Editing a minibinder against a 3'-5' exonuclease

The target is a 3'-5' exonuclease from Alphaproteobacteria.

Target sequence: MTNTDSERCLEDLARRLEASGDFRVLRRLKLSERIEPSDGVQTRTGMFLDVESTGLDVRVSEIIEISVTPFEYGLDERIVSVGQPLHQFNEPADPIPAEITAITGLTDELVAGHRLDIPAIEAFVEQANIIIAHNAAFDRPLVERISPIFSAKPWACTMCDVPWKEEGVEGRRLSELLSGFKYFFDAHRAVDDCEAGIALLTMTLPKSGERVLSSVLRTARQPTWRIFADAAPFEMKDVLKHRGYKWNADRALGPRAWWKEVPSDLVDAEVDFLQSEIFRSPVRLPMFEITAFQRYSMRAI

Starting binder sequence: GLEEIQRWLEEKAEPIYQQARKETKTDAETFLRLVDAAEDELDLNLDELIIFGKALWRKFKELRAKVEEAEANGGGERKN

The predicted pose of the binder on its target:
Amino acid sequence: MTNTDSERCLEDLARRLEASGDFRVLRRLKLSERIEPSDGVQTRTGMFLDVESTGLDVRVSEIIEISVTPFEYGLDERIVSVGQPLHQFNEPADPIPAEITAITGLTDELVAGHRLDIPAIEAFVEQANIIIAHNAAFDRPLVERISPIFSAKPWACTMCDVPWKEEGVEGRRLSELLSGFKYFFDAHRAVDDCEAGIALLTMTLPKSGERVLSSVLRTARQPTWRIFADAAPFEMKDVLKHRGYKWNADRALGPRAWWKEVPSDLVDAEVDFLQSEIFRSPVRLPMFEITAFQRYSMRAI
Amino acid sequence: GLEEIQRWLEEKAEPIYQQARKETKTDAETFLRLVDAAEDELDLNLDELIIFGKALWRKFKELRAKVEEAEANGGGERKN
């Protein structure tokens, strides 16, 4: 029995177990098997990025591990190759908290003596056309603190830029999403998460039939608008909260006001709501366009 | 388009960089000021953002190197 015949036999068994209704069968994720090589096609370079840090507060936490894995995708948005990752450790100023070590496996001993090589990171990332992370609202602010090159790239997020709920997919952690596609991987550190993230980009969404990478790129192409209900009456706060507005307390990030981010085609309706129901007058509202170039960044609007 | 991006980089980037450098403490903050100024003046789609980001980064490195060389030579970028 050849290796290909043996793999087909095992896959047939897995499908039979699944068809029974009594078993779920997870296959080991093998990124190389998902890559569709192509000669002579025009490609763009994406980079999947993952960091580990000393904490969850992106304003003060330090990066202790960074991994960036390049991949080439064609104009048809199929991934045709995966390159060698850049991987670095960084010793933080204070000891790594025990709860971080428990989650990540990173110890003070493992990272001791390592420093981020910023010029090497910049030279590597310069080739990227887009940076993708799983939960980019965490990774982007952290890396922007180490180099402005990360502000010079469009970003997308496999967690937030895919309509997982509408696709009927539960969970948002990378391992949970891959389990929904019937795969598992051995997640130990950032390099493994980047490979898993790239593999997730190759998957087909269960209801729409769209590739995950295509869904991510389509979202990245669409601007959104951040609308501020500046000077809204205080008594309207619960109405705004229930409608999905968030409070901005930091003038560096925009007006100190309730705000909501909406797709471009819903801006007029949201302005109409604010003018009619909140302000009860035709006020002009501060609003700012958000593209993939700004998205997930902490920079001011 | 590309011509609009190139014109902005040639005509607007250096004055904005110089002002931002005086007002900020880090290269990242200085660069973000350039990005914000460009976004205010340019309406770019994703493909244009990719091109612009690469060009802006190259321009930022040029401006930073120019200022650092002037500062190393005694900061006498002008008697003017």

All structures here are computed, and each change in binding reflects how a prediction model rates that mutant's interface, not a measurement.

Problem. Binder Lys54, in helix 3, hydrogen-bonds to target Asn129. How does Lys54→Arg compare with the incumbent, the best design so far, which for now is the starting binder?

Solution. The edit is predicted to be neutral and is not kept. Arg54 retains the bond to Asn129 and adds one to the backbone of target Gln127, while binder Arg58 gains a salt bridge with target Glu126. However, Arg54 also lies near the target's positive Lys153, and repulsion may offset the gains.

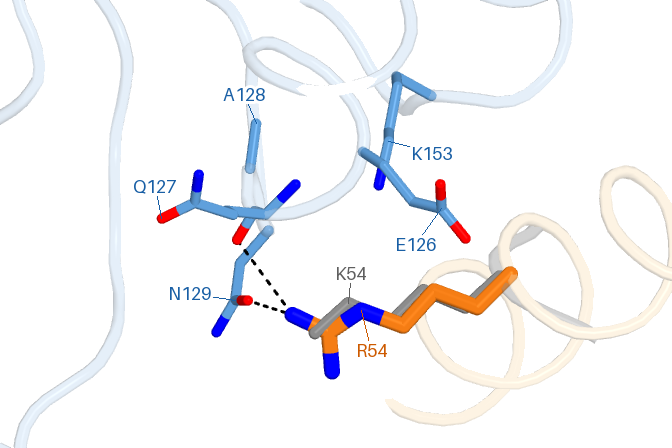
Lys54→Arg near target Gln127, Asn129 and Lys153, with the old side chain gray, the new one orange and target residues blue. Only one of the repeated predictions is pictured each time, with dashes for its possible hydrogen bonds; the description keeps to bonds found in a majority of the models.

Problem. Binder Phe31, in helix 2, rests against target Pro148, Ser151 and Ala152. Binder Asp47, in helix 3, forms a salt bridge with target Arg44. What follows from Phe31→Ile with Asp47→Arg?

Solution. This mutant is less likely to bind, by the model, and the incumbent stays. The binder cannot be placed reliably, so its new contacts are unknown. Isoleucine may cover the patch less well than a flat ring, and arginine may repel Arg44, but the pair does not separate these effects.

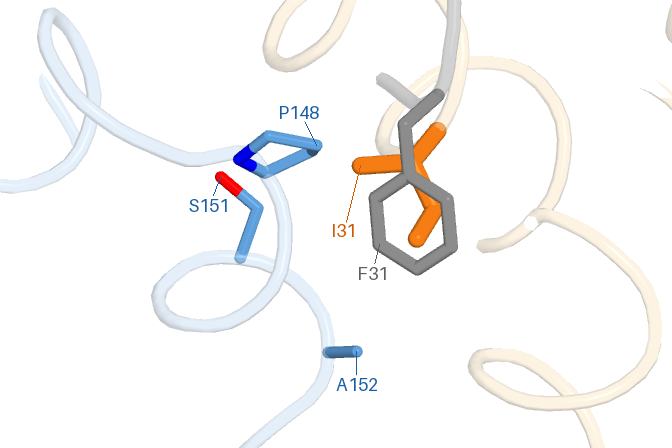
Phe31→Ile beside target Pro148, Ser151 and Ala152.

Problem. Binder Phe31 lies on the target's Pro148 patch, and binder Lys54 bonds to target Asn129. What do Phe31→His and Lys54→Asn do together?

Solution. They are predicted to be harmful and are dropped. No dependable arrangement of the complex emerges. Histidine keeps a ring but is smaller and more polar, which may suit this largely nonpolar patch poorly. The shorter Asn54 could also contribute.

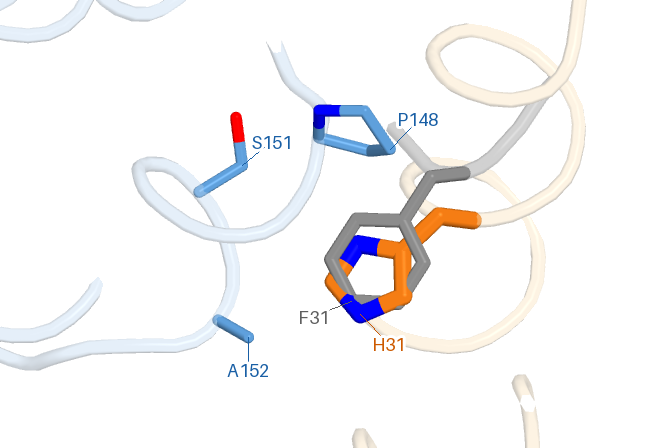
Phe31→His with target Pro148, Ser151 and Ala152.

Problem. Binder Glu39, in helix 2, touches target Phe293, touches and hydrogen-bonds to Gln294, and forms a salt bridge with Arg299. How does Glu39→Leu fare alongside Phe31→Lys, which replaces the ring on target Pro148?

Solution. The pair is predicted to be strongly deleterious, so the incumbent stands. The binder's position becomes uncertain. Leucine can make neither of glutamate's polar interactions, and lysine brings a charge to a site that held a hydrophobic ring. Either or both could explain the drop.

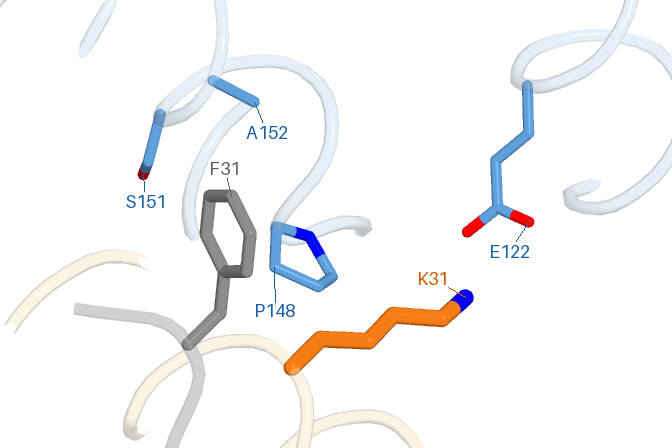
Phe31→Lys near target Glu122, Pro148, Ser151 and Ala152.

Problem. Binder Gly53, in helix 3, only grazes target Ala152 and Phe293. What is the effect of Gly53→Val?

Solution. By the model, the mutant is less likely to bind, and it is set aside. There is no trustworthy placement to inspect. Valine branches right next to the backbone, so it may crowd the target at close range, with little freedom to bend away.

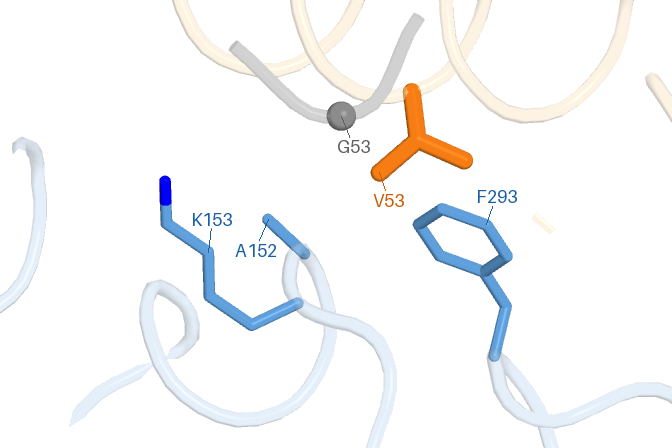
Gly53→Val facing target Ala152 and Phe293.

Problem. What happens when Lys54→Ala removes the binder side chain that hydrogen-bonds to target Asn129?

Solution. The edit is predicted to be harmless but brings no gain, and the incumbent remains. Ala54 just brushes target Ala152. Binder Glu39 loses its hydrogen bond to target Gln294, and binder Ile50 leaves target Pro154. Since arginine and alanine both serve about as well as lysine, the Asn129 bond seems dispensable.

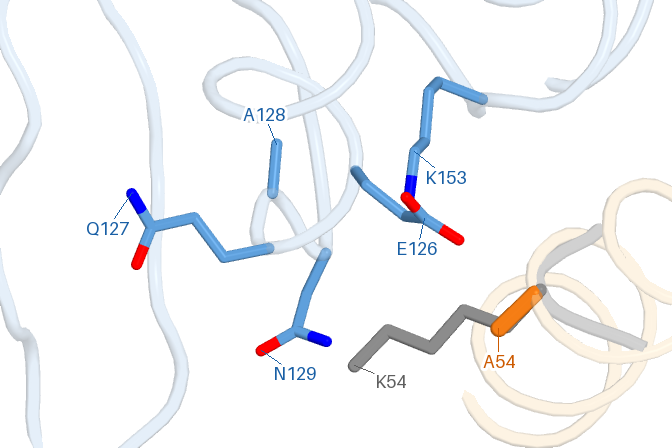
Lys54→Ala near target Gln127, Asn129 and Lys153.

Problem. Binder Asp43, in the loop between helices 2 and 3, sits near the similarly charged target Glu289. Binder Trp57, in helix 3, spreads over target Glu122, Glu126, Pro148 and Ile149. What comes of Asp43→Glu with Trp57→Met?

Solution. The combination is predicted to be deleterious and is not adopted. The model cannot settle on how this mutant docks. Methionine probably cannot replace tryptophan's broad surface, though Glu43, still negative and now longer, may share the blame.

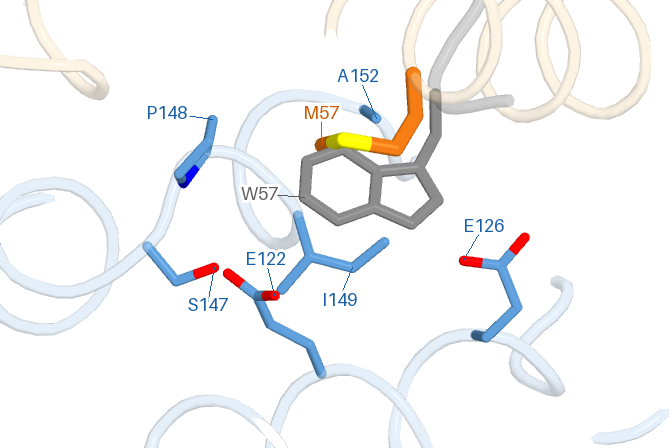
Trp57→Met among target Glu122, Glu126, Pro148 and Ile149.

Problem. Binder Asp47 pairs with target Arg44. How does Asp47→Arg do on its own?

Solution. Harm is predicted, and the incumbent keeps its aspartate. The docking is again unreliable, but the likely cause is that an attractive charge pair becomes a repulsive one. Because this edit is harmful alone, the earlier double mutant says little about Phe31→Ile.

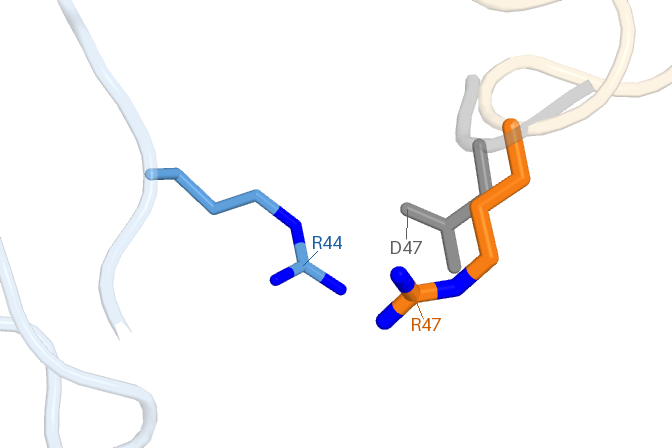
Asp47→Arg opposite target Arg44.

Problem. Binder Val35, in helix 2, leans on target Phe293. What does Val35→Ile do?

Solution. It is predicted to be helpful, and this mutant becomes the incumbent. Ile35 still touches Phe293 and now reaches target Ser151, although binder Leu32 loses contact with target Arg299. The extra carbon probably fills spare room while preserving valine's branched, hydrophobic character.

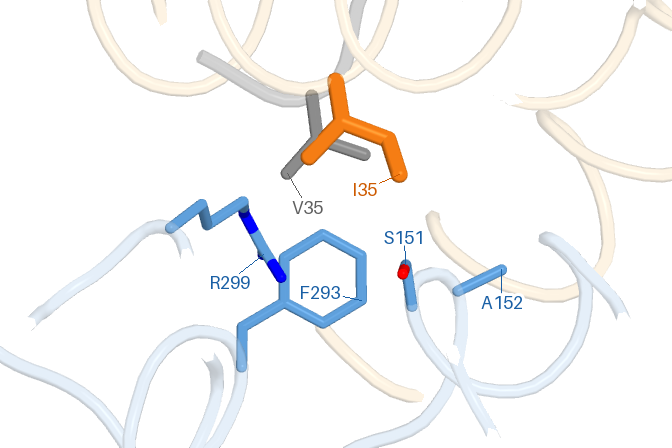
Val35→Ile between target Ser151 and Phe293.

Problem. Binder Leu49, in helix 3, also lies against target Phe293, a loop residue. With Ile35 in place, what is the result of Leu49→Lys?

Solution. The mutant is far more likely to bind, by the model, and takes over as the incumbent. Lys49 still meets Phe293, presumably through its hydrocarbon stem. Elsewhere, binder Asp27 and Phe60 pick up contact with target Pro148, and binder Arg64 forms a salt bridge with target Glu122. Binder Asp43 no longer sits near target Glu289, and binder Glu39 stops packing against target Phe293 and Gln294. The contact at position 49 does not itself explain the gain; a slimmer side chain with a polar tip may let the whole binder settle more favorably.

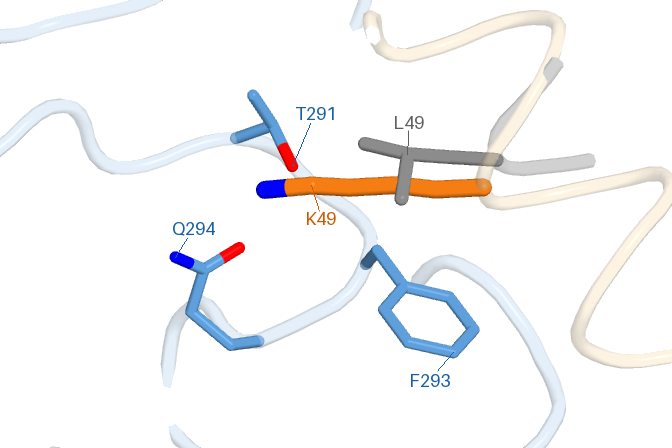
Leu49→Lys near target Thr291, Phe293 and Gln294, with the old binder overlaid on the new pose.

Problem. Binder Lys49 touches target Phe293, and binder Gly53, a helical turn away, scarcely meets target Ala152 and Phe293. How do Lys49→Gln and Gly53→Met fare together?

Solution. The pair is predicted to be beneficial, and both edits join Ile35 in the new incumbent. Gln49 lies against target Thr291 and Phe293 and hydrogen-bonds to Thr291 and Gln294. Met53 nestles against Ala152 and Phe293, while binder Ile50 shifts from target Pro154 to Phe293. Glutamine's amide plausibly suits the loop's polar groups, and flexible methionine may fit where branched valine did not, though valine was tried in a different background. Neither edit can be credited alone.

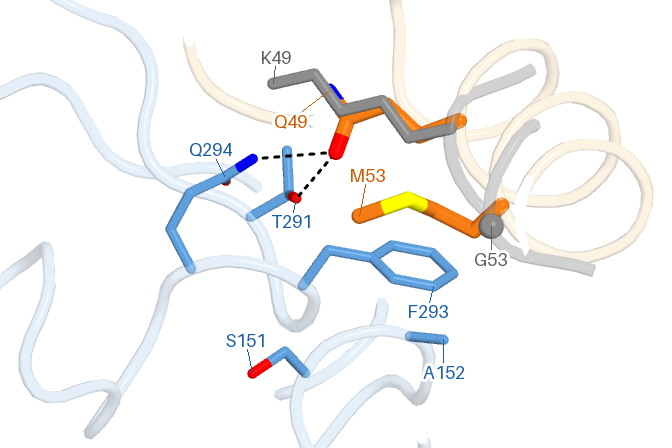
Lys49→Gln and Gly53→Met beside target Ala152, Thr291, Phe293 and Gln294.

Problem. In helix 3, binder Leu46 now contacts target Arg221, Thr291 and Phe293, and binder Phe60 covers target Pro148. What do Leu46→Lys and Phe60→Met bring?

Solution. They are predicted to be very harmful, and neither is carried forward. Lys46 hydrogen-bonds to the backbone of Arg221 but gives up leucine's packing, and Met60 hardly reaches Pro148. Binder Gln49 loses its bond to target Gln294, while binder Ile35 gains contact with target Arg299. Thinner hydrophobic contact at both sites probably outweighs the gains, but each edit's share is unknown.

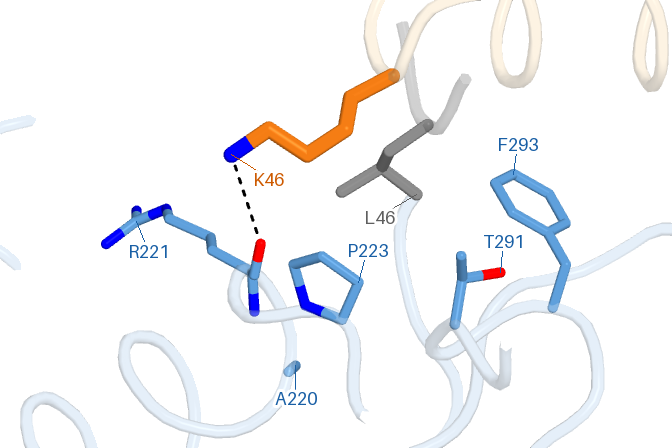
Leu46→Lys near target Arg221, Thr291 and Phe293.

Problem. Binder Gln6, in helix 1, makes no consistent contact with the target. What does Gln6→Arg do?

Solution. The prediction is neutral, leaving the incumbent in place. Arg6 makes no lasting contact either, so its charge probably has nothing on the target to act on.

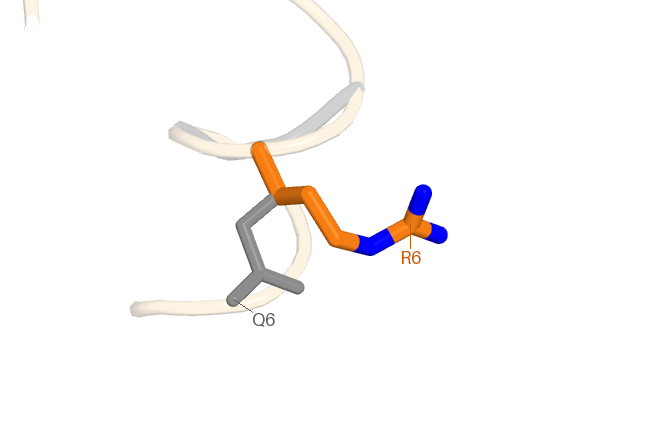
Gln6→Arg, with no target residue close enough to draw.

Problem. Binder Asn45, in the loop before helix 3, has no regular partner on the target. How does Asn45→Lys fare?

Solution. It is predicted to be harmless, with no clear benefit, and is not kept. Lys45 does form a salt bridge with Glu289, on a target strand. A charge pair made from a loop, and probably exposed to water, may add little.

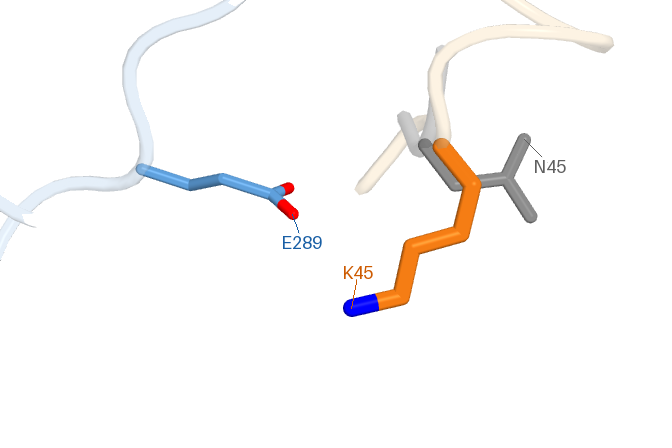
Asn45→Lys beside target Glu289.

The best design overall carries Val35→Ile, Leu49→Gln and Gly53→Met. By the model it is far more likely to bind than the starting binder, and its interface is predicted with confidence.

Final binder sequence: GLEEIQRWLEEKAEPIYQQARKETKTDAETFLRLIDAAEDELDLNLDEQIIFMKALWRKFKELRAKVEEAEANGGGERKN

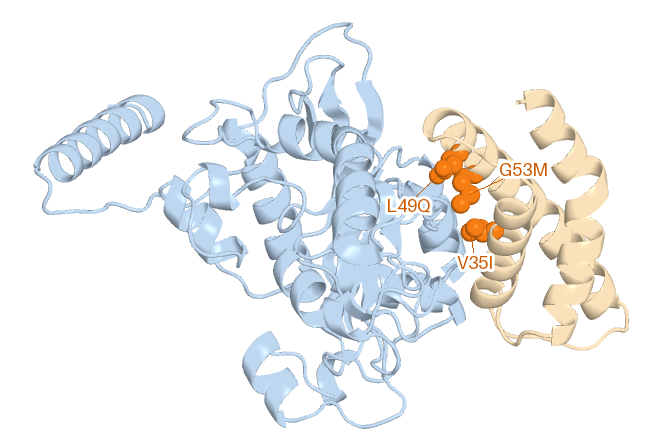
The whole final complex, with the target pale blue, the binder pale orange and side chains that differ from the start shown as orange spheres.

The predictions favor a binder whose helices 2 and 3 cover the target's helical patch at Pro148, Ile149, Ser151 and Ala152 and its loop around Phe293. On the helical patch, they favor keeping the binder's aromatic Phe31, Trp57 and Phe60, although these were only ever replaced alongside other edits, and prefer isoleucine to valine at 35. Around target Phe293, the best design places hydrophobic Leu46 and Ile50, a flexible methionine at 53, and a long, polar-tipped side chain at 49, where glutamine bonds to target Thr291 and Gln294. Binder Glu39, Lys61 and Arg64 complement target Arg299, Glu126 and Glu122, respectively.

The predictions disfavor arginine at binder position 47 and valine at 53, as well as paired edits that strip aromatic rings or put lysine in place of Phe31 or Leu46. The edits tried at binder positions 6, 45 and 54 change little, so an added hydrogen bond or salt bridge is not enough on its own to improve predicted binding.